A phenylalanine on a helical stretch of the target offers its aromatic ring to a binder, with leucines, charged residues and loops nearby. The target is a polymerase nucleotidyl transferase domain-containing protein from Pseudomonadota, possibly just one domain of it, and the binder is a nanobody. All structures and binding changes here come from a computational model that judges predicted interfaces, and none is measured.

Target: MTRSRLLEQLSALRPWLKSQGVTRMAVFGSHARDEAGPKSDIDLLVEFAPGRTPDLFAFAGLKLELERRLGAPVDLFTPNSLHPGLRERIEGSLIDA

Starting nanobody: QVQLVESGGGSVQAGGSLRLSCAASGVTGLIVQMGWFRQAPGKQREFVAAILWPNGKTYYADSVKGRFTITRDNAKNTMYLQMDSLKPEDTAVYYCNALLLIGDRSLTTYWGQGTQVTVSS

Structure prediction before any mutation:
Amino acid sequence: MTRSRLLEQLSALRPWLKSQGVTRMAVFGSHARDEAGPKSDIDLLVEFAPGRTPDLFAFAGLKLELERRLGAPVDLFTPNSLHPGLRERIEGSLIDA
Amino acid sequence: QVQLVESGGGSVQAGGSLRLSCAASGVTGLIVQMGWFRQAPGKQREFVAAILWPNGKTYYADSVKGRFTITRDNAKNTMYLQMDSLKPEDTAVYYCNALLLIGDRSLTTYWGQGTQVTVSS
């Protein structure tokens, strides 16, 4: 899936994501660089409104619904789940969706 | 170490049925979810079905809804995919995956090696 196609799909999902407490969503990795191959996962960083952070199973359900709607594997991260070294590498390549 | 092993793939004629299994071994944490993806030659890996492990809620791609049924056996750490009314377009390598909580907050995704499903017209 191209970067442009992914961003269109995520834009269409924004009202639903907002209803789930998501206040910010960004793409990184191969999709952000428009270099995704047949085996590439979609790497998403999400932030939640204060008091809206999901528990583990709600977070997993959000990931599964994204996978169902996008049709592709999704790796879902929050700022707290990023390894410090990975965070530095992706900061300049995040694309807000 | 955690391993996912798919089985049950094979060749059938259109309209036939197959049942895939994915067994998780070496599990040292909590299984959060398991799912199936498929990849046809020259195509991207495609979502098929998934199940949230604690409550059994299921998710299906539109292309398989009504034909495929995902189930789980908690005691065996095993997920199944019953595939009925198979079509040539279902031909692919089927991969299982799992999201596990290891330790307090380490969420890790594991992938199986895949099992071939071939549907002849």

Numbering runs sequentially along each chain, without an antibody scheme. That phenylalanine is the target's F57. The nanobody's CDRs meet the target from L56 to E65, while its framework reaches E67, R68 and the loops. Each variant is built on, and compared with, the best design so far, and mutations always refer to the nanobody.

With L to I at position 30 applied, predicted binding is maintained. Neither form of this CDR1 residue touches the target steadily, so there is little to gain or lose. The leucine stays.

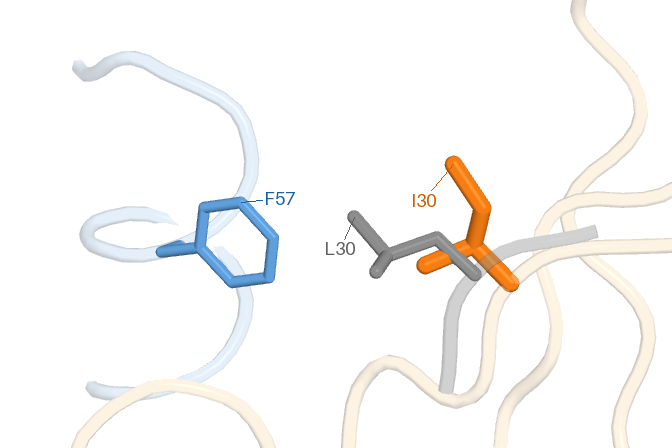
L to I at position 30 near target F57, with the old side chain gray, the new one orange and target residues blue. Throughout, dashed lines are the polar contacts of just the one model drawn; the text counts only contacts that most of the models share.

When I to E at position 51, L to G at 52 and Y to L at 59 are introduced, predicted binding is greatly weakened. No reliable pose emerges. In the starting CDR2, I51 grazes the target's L64, L52 rests on A60 and L64, and Y59 lies against L64 and E65. Thinning this nonpolar cover may be costly, but the mutations cannot be blamed separately.

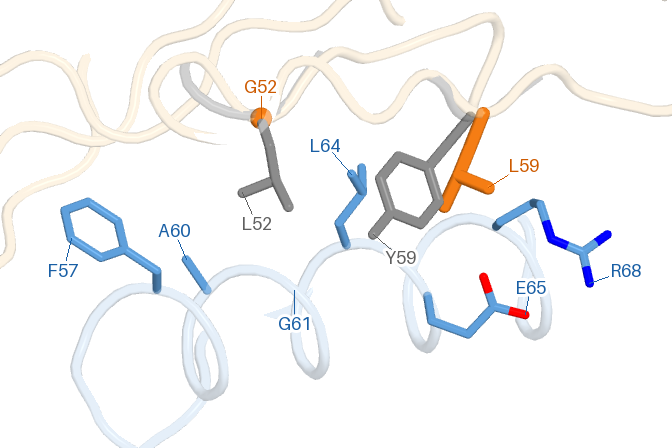
Y to L at 59 and L to G at 52, with target A60, L64 and E65.

Y to H at position 59, alone, makes for a much worse predicted binder. The model again cannot place the nanobody with confidence. Histidine's smaller, more polar ring presumably covers the target's L64 and E65 less well.

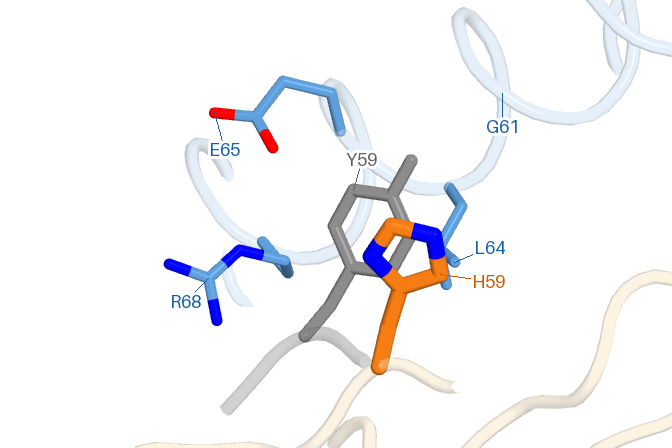
Y to H at 59, with target L64, E65 and R68.

I'd call L to F at position 30, V to I at 32 and P to M at 54 a heavy loser for predicted binding. Residue 30 still has no steady partner, and M54 meets the target's F57 as proline does. V32 touches both L56 and F57 of the target, but I32 keeps only L56. That loss may contribute, though no variant isolates it.

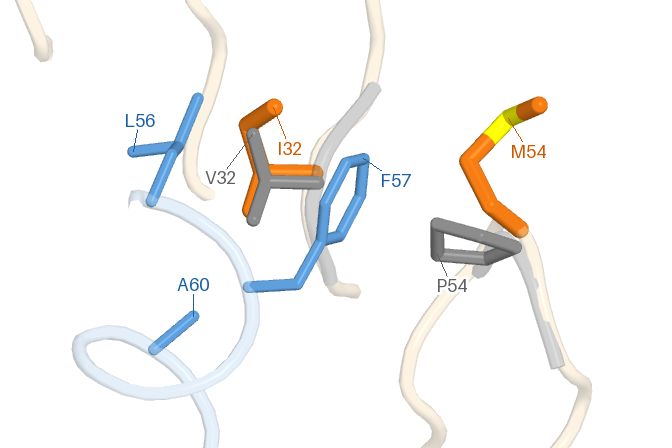
V to I at 32 and P to M at 54, with target L56 and F57.

For this binder, Y to G at position 59 severely hinders predicted binding. The pose becomes uncertain, and glycine has no side chain to lay against the target's L64 and E65.

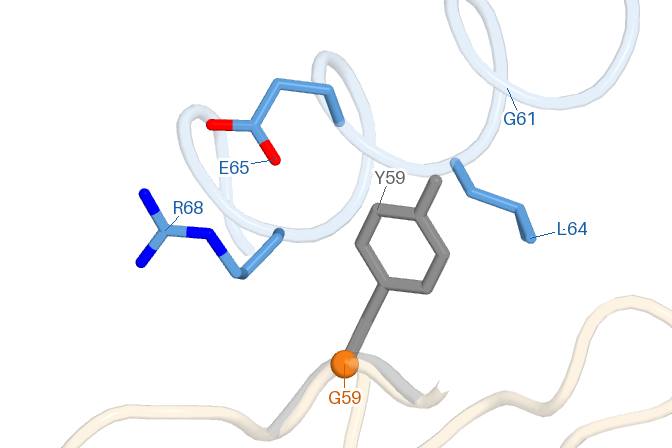
Y to G at 59, laid onto the earlier design's pose, with target L64, E65 and R68.

With L to K at position 107 applied, expected binding is sharply reduced. No dependable pose is found. This CDR3 leucine sits against the target's L56, and a charged amine is probably a poor partner for that nonpolar surface.

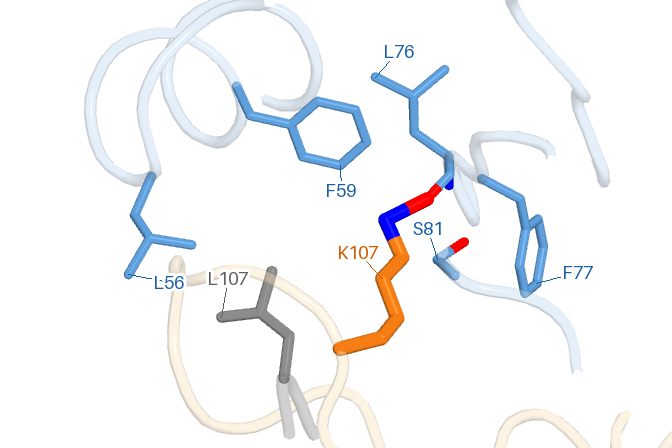
L to K at 107, with target L56, F59 and L76.

When L to V at position 52, P to V at 54 and Y to W at 59 are introduced, modelled binding is weakened. V54 keeps the contact with target F57. W59 spreads over the target's G61, L64, E65 and R68 and hydrogen-bonds to E65, but the shorter V52 only brushes F57, A60 and L64. Looser packing at 52 may outweigh the new contacts, or tryptophan may itself fit poorly.

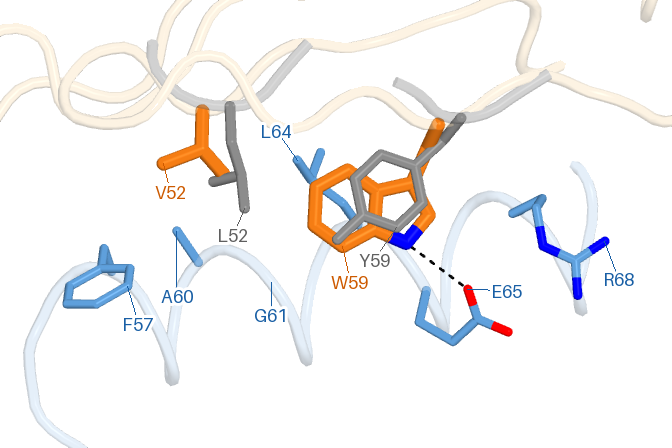
Y to W at 59 and L to V at 52, with target A60, L64, E65 and R68.

Together, L to P at position 52, Y to F at 59 and L to D at 101 make for a far worse predicted binder. No trustworthy pose remains. Proline constrains the backbone opposite the target's A60 and L64, phenylalanine lacks tyrosine's hydroxyl, and aspartate puts a charge where L101 skims the target's L56. Any of these could be responsible.

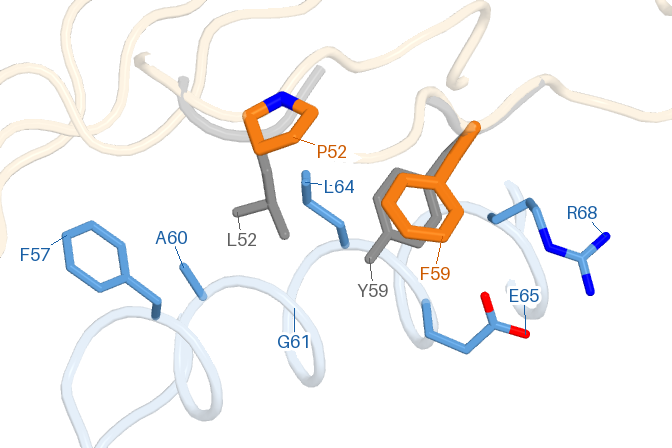
Y to F at 59 and L to P at 52, laid onto the earlier design's pose, with target A60, L64 and E65.

I'd call Y to S at position 59 a big loser in the prediction. Serine keeps the target's L64 but loses E65, and the salt bridge from nanobody D62 to target R68 disappears. Nanobody F47 and L99 pick up contacts with L64 and K63, respectively, which evidently do not compensate. A hydroxyl without the ring seems insufficient.

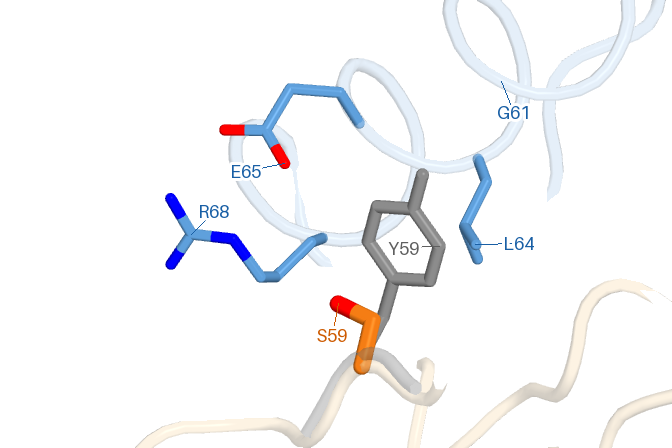
Y to S at 59, with target L64, E65 and R68.

For this binder, P to R at position 54 helps predicted binding. Both residues lie against the target's F57, so the contacts do not explain the gain. Arginine can pair favorably with an aromatic ring, and removing proline frees the backbone, but both are conjectures here. This becomes the best design so far.

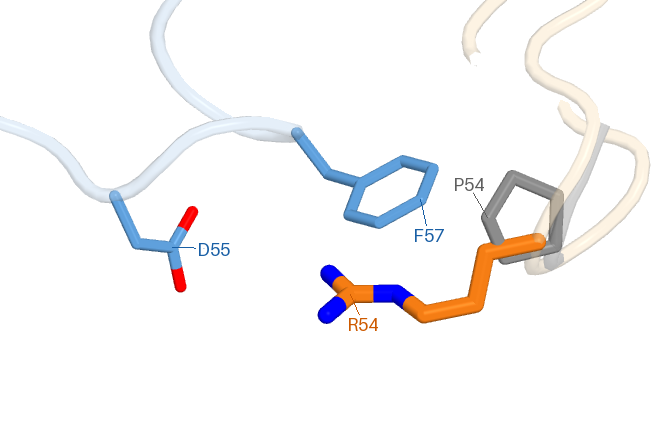
P to R at 54, with target D55 and F57.

With Q to S at position 33, L to I at 52 and R to N at 54 applied, predicted binding is enhanced. S33 largely withdraws from the target's L64, where glutamine rests. I52 keeps A60 and L64 and trades G61 for F57, while N54 stays on F57. Branched isoleucine may suit this nonpolar patch better, but the credit belongs to the set, and all three mutations are carried forward.

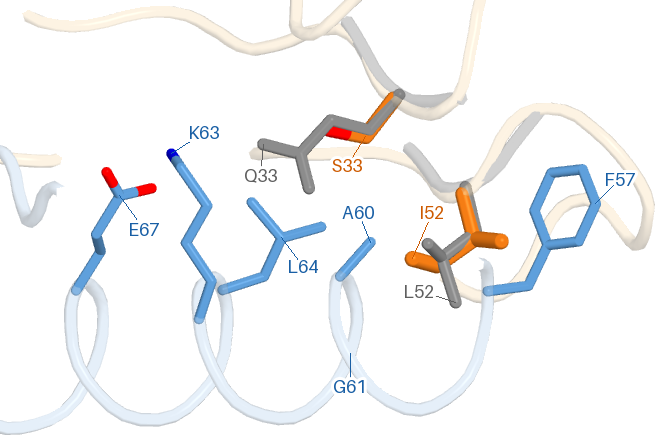
L to I at 52 and Q to S at 33, with target F57, A60 and L64.

When S to Y at position 33 is introduced, computed binding is weakened. Serine scarcely reaches the target's L64, whereas tyrosine contacts A60, K63 and L64 and hydrogen-bonds to K63. Meanwhile nanobody L107 loses a contact it has gained with target F59. The bulky ring may disturb the fit elsewhere, so added contacts need not mean improvement.

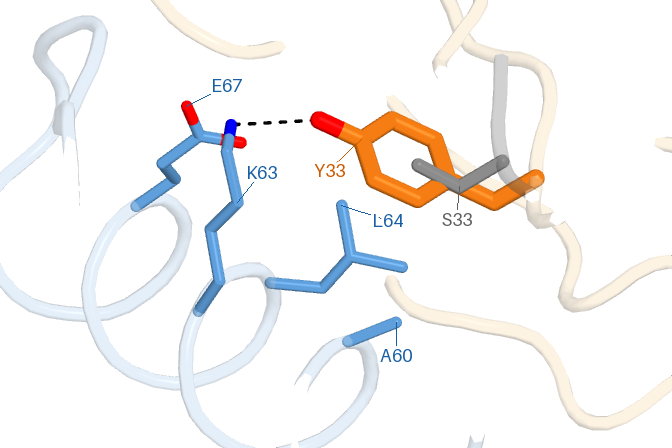
S to Y at 33, with target A60, K63 and L64.

S to E at position 33, I to R at 52 and N to P at 54 make for a much worse modelled binder. E33 forms a salt bridge with the target's K63 but sits near the like-charged E67. R52 hydrogen-bonds to the backbone of target F57 and loses A60, while P54 still meets F57. Nanobody Q39 gains target P38, but L30, F37 and Y59 lose F57, A72 and E65, respectively. The new charges plausibly unsettle the packing, though their effects are not separated.

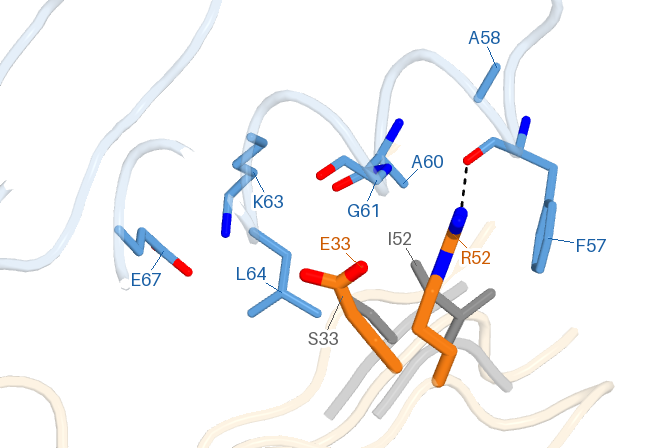
I to R at 52 and S to E at 33, with target F57, A60, K63 and E67.

On this background, I'd call L to I at position 30 neutral for predicted binding. L30 now rests on the target's F57 and isoleucine only grazes it, suggesting that this contact contributes little. Leucine is kept.

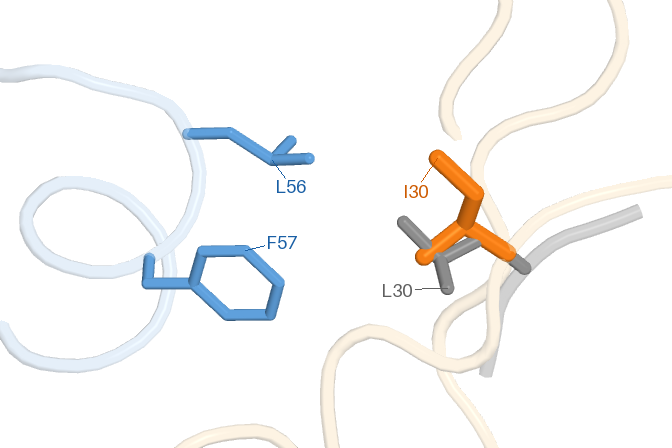
L to I at 30, with target L56 and F57.

K to V at the nanobody's position 57 is predicted to be binding-neutral. Neither side chain steadily engages the target, and a new contact between nanobody Q44 and target P38 makes no evident difference. The mutation is not adopted.

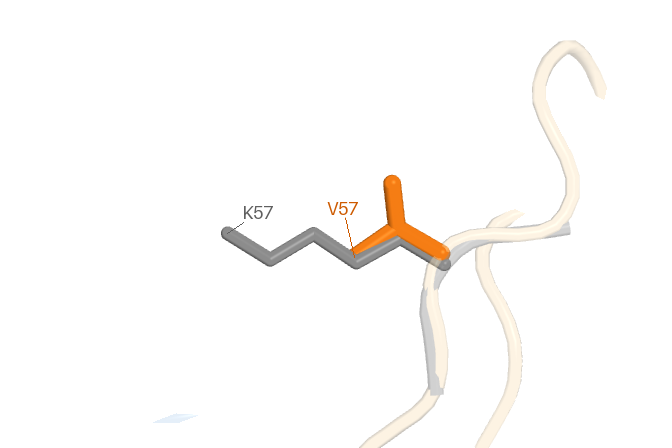
K to V at nanobody position 57, with no target residue close enough to draw.

With W to T at position 53, L to I at 100 and T to R at 108 applied, expected binding is maintained. None of the original residues has a steady target partner, and of the new ones only T53 even brushes F57. Nanobody I52 loses target A60 at no apparent net cost. The best design so far stands.

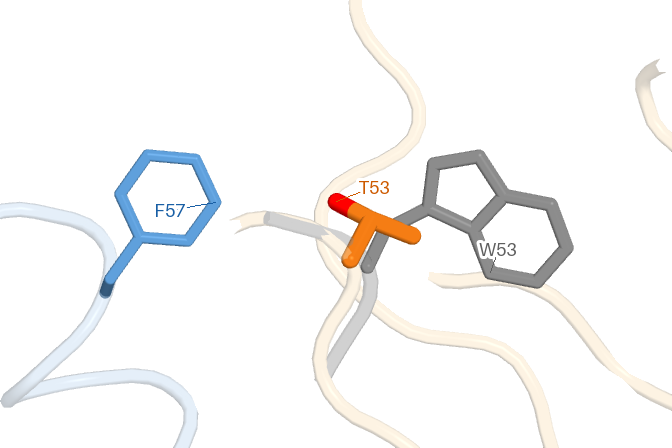
W to T at 53, with target F57.

When L to Y at position 99 is introduced, predicted binding is left essentially unchanged. Leucine lies along the target's K63, and tyrosine adds A60. There seems to be room for a ring but no reward for it, so leucine stays.

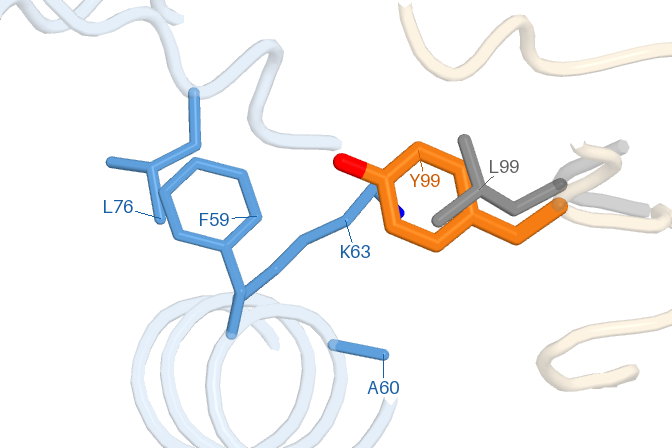
L to Y at 99, with target A60 and K63.

Y to N at position 59 makes for a far worse predicted binder. Asparagine hydrogen-bonds to the target's E65 and touches R68 but abandons L64, which nanobody S33 now contacts. As with histidine, glycine and serine, a smaller side chain apparently cannot replace tyrosine's broad surface.

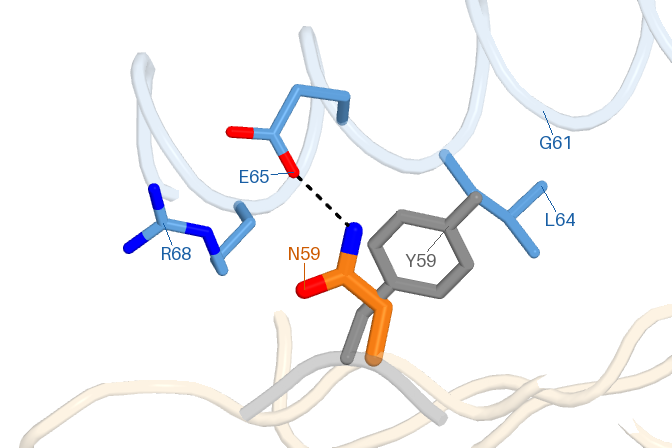
Y to N at 59, with target L64, E65 and R68.

The best design overall carries Q to S at position 33, L to I at 52 and P to N at 54. It is predicted to bind far better than the start, and its interface is modelled with confidence.

Final nanobody: QVQLVESGGGSVQAGGSLRLSCAASGVTGLIVSMGWFRQAPGKQREFVAAIIWNNGKTYYADSVKGRFTITRDNAKNTMYLQMDSLKPEDTAVYYCNALLLIGDRSLTTYWGQGTQVTVSS

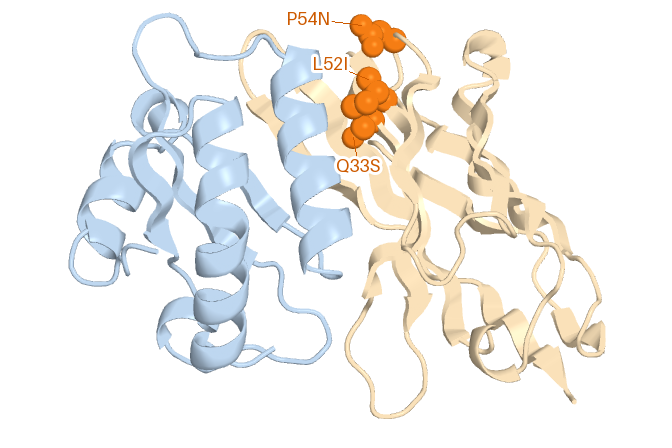
The final complex, with the target pale blue, the nanobody pale orange and the side chains that differ from the start as orange spheres.

Against this target, the predictions favor nonpolar cover of the helical surface. The clearest preference is for nanobody Y59 over target L64 and E65, since every replacement fares worse, although leucine, phenylalanine and tryptophan appear only in combinations. Position 107 favors leucine over lysine against target L56 and F59. The best design also sets V32 on target L56 and F57, and I52 on F57, A60 and L64. Beside F57, nanobody position 54 accommodates polar arginine or asparagine, and position 33 does better with small serine than with tyrosine.

The framework supplies the rest, though no variant tests it. Aromatic F37, F47 and W111 cover the target's E67, R68 and G71 to P73. Nanobody Q44, R45 and F47 hydrogen-bond to the target backbone at M1, P38 and G71, and D62 pairs with target R68.

The predictions argue against shrinking nanobody residue 59, crowding 33 or charging 107, and, less directly, against a short or charged residue at 52. None of the new hydrogen bonds or salt bridges comes with a predicted gain, so the modelled interface favors keeping the nonpolar packing intact.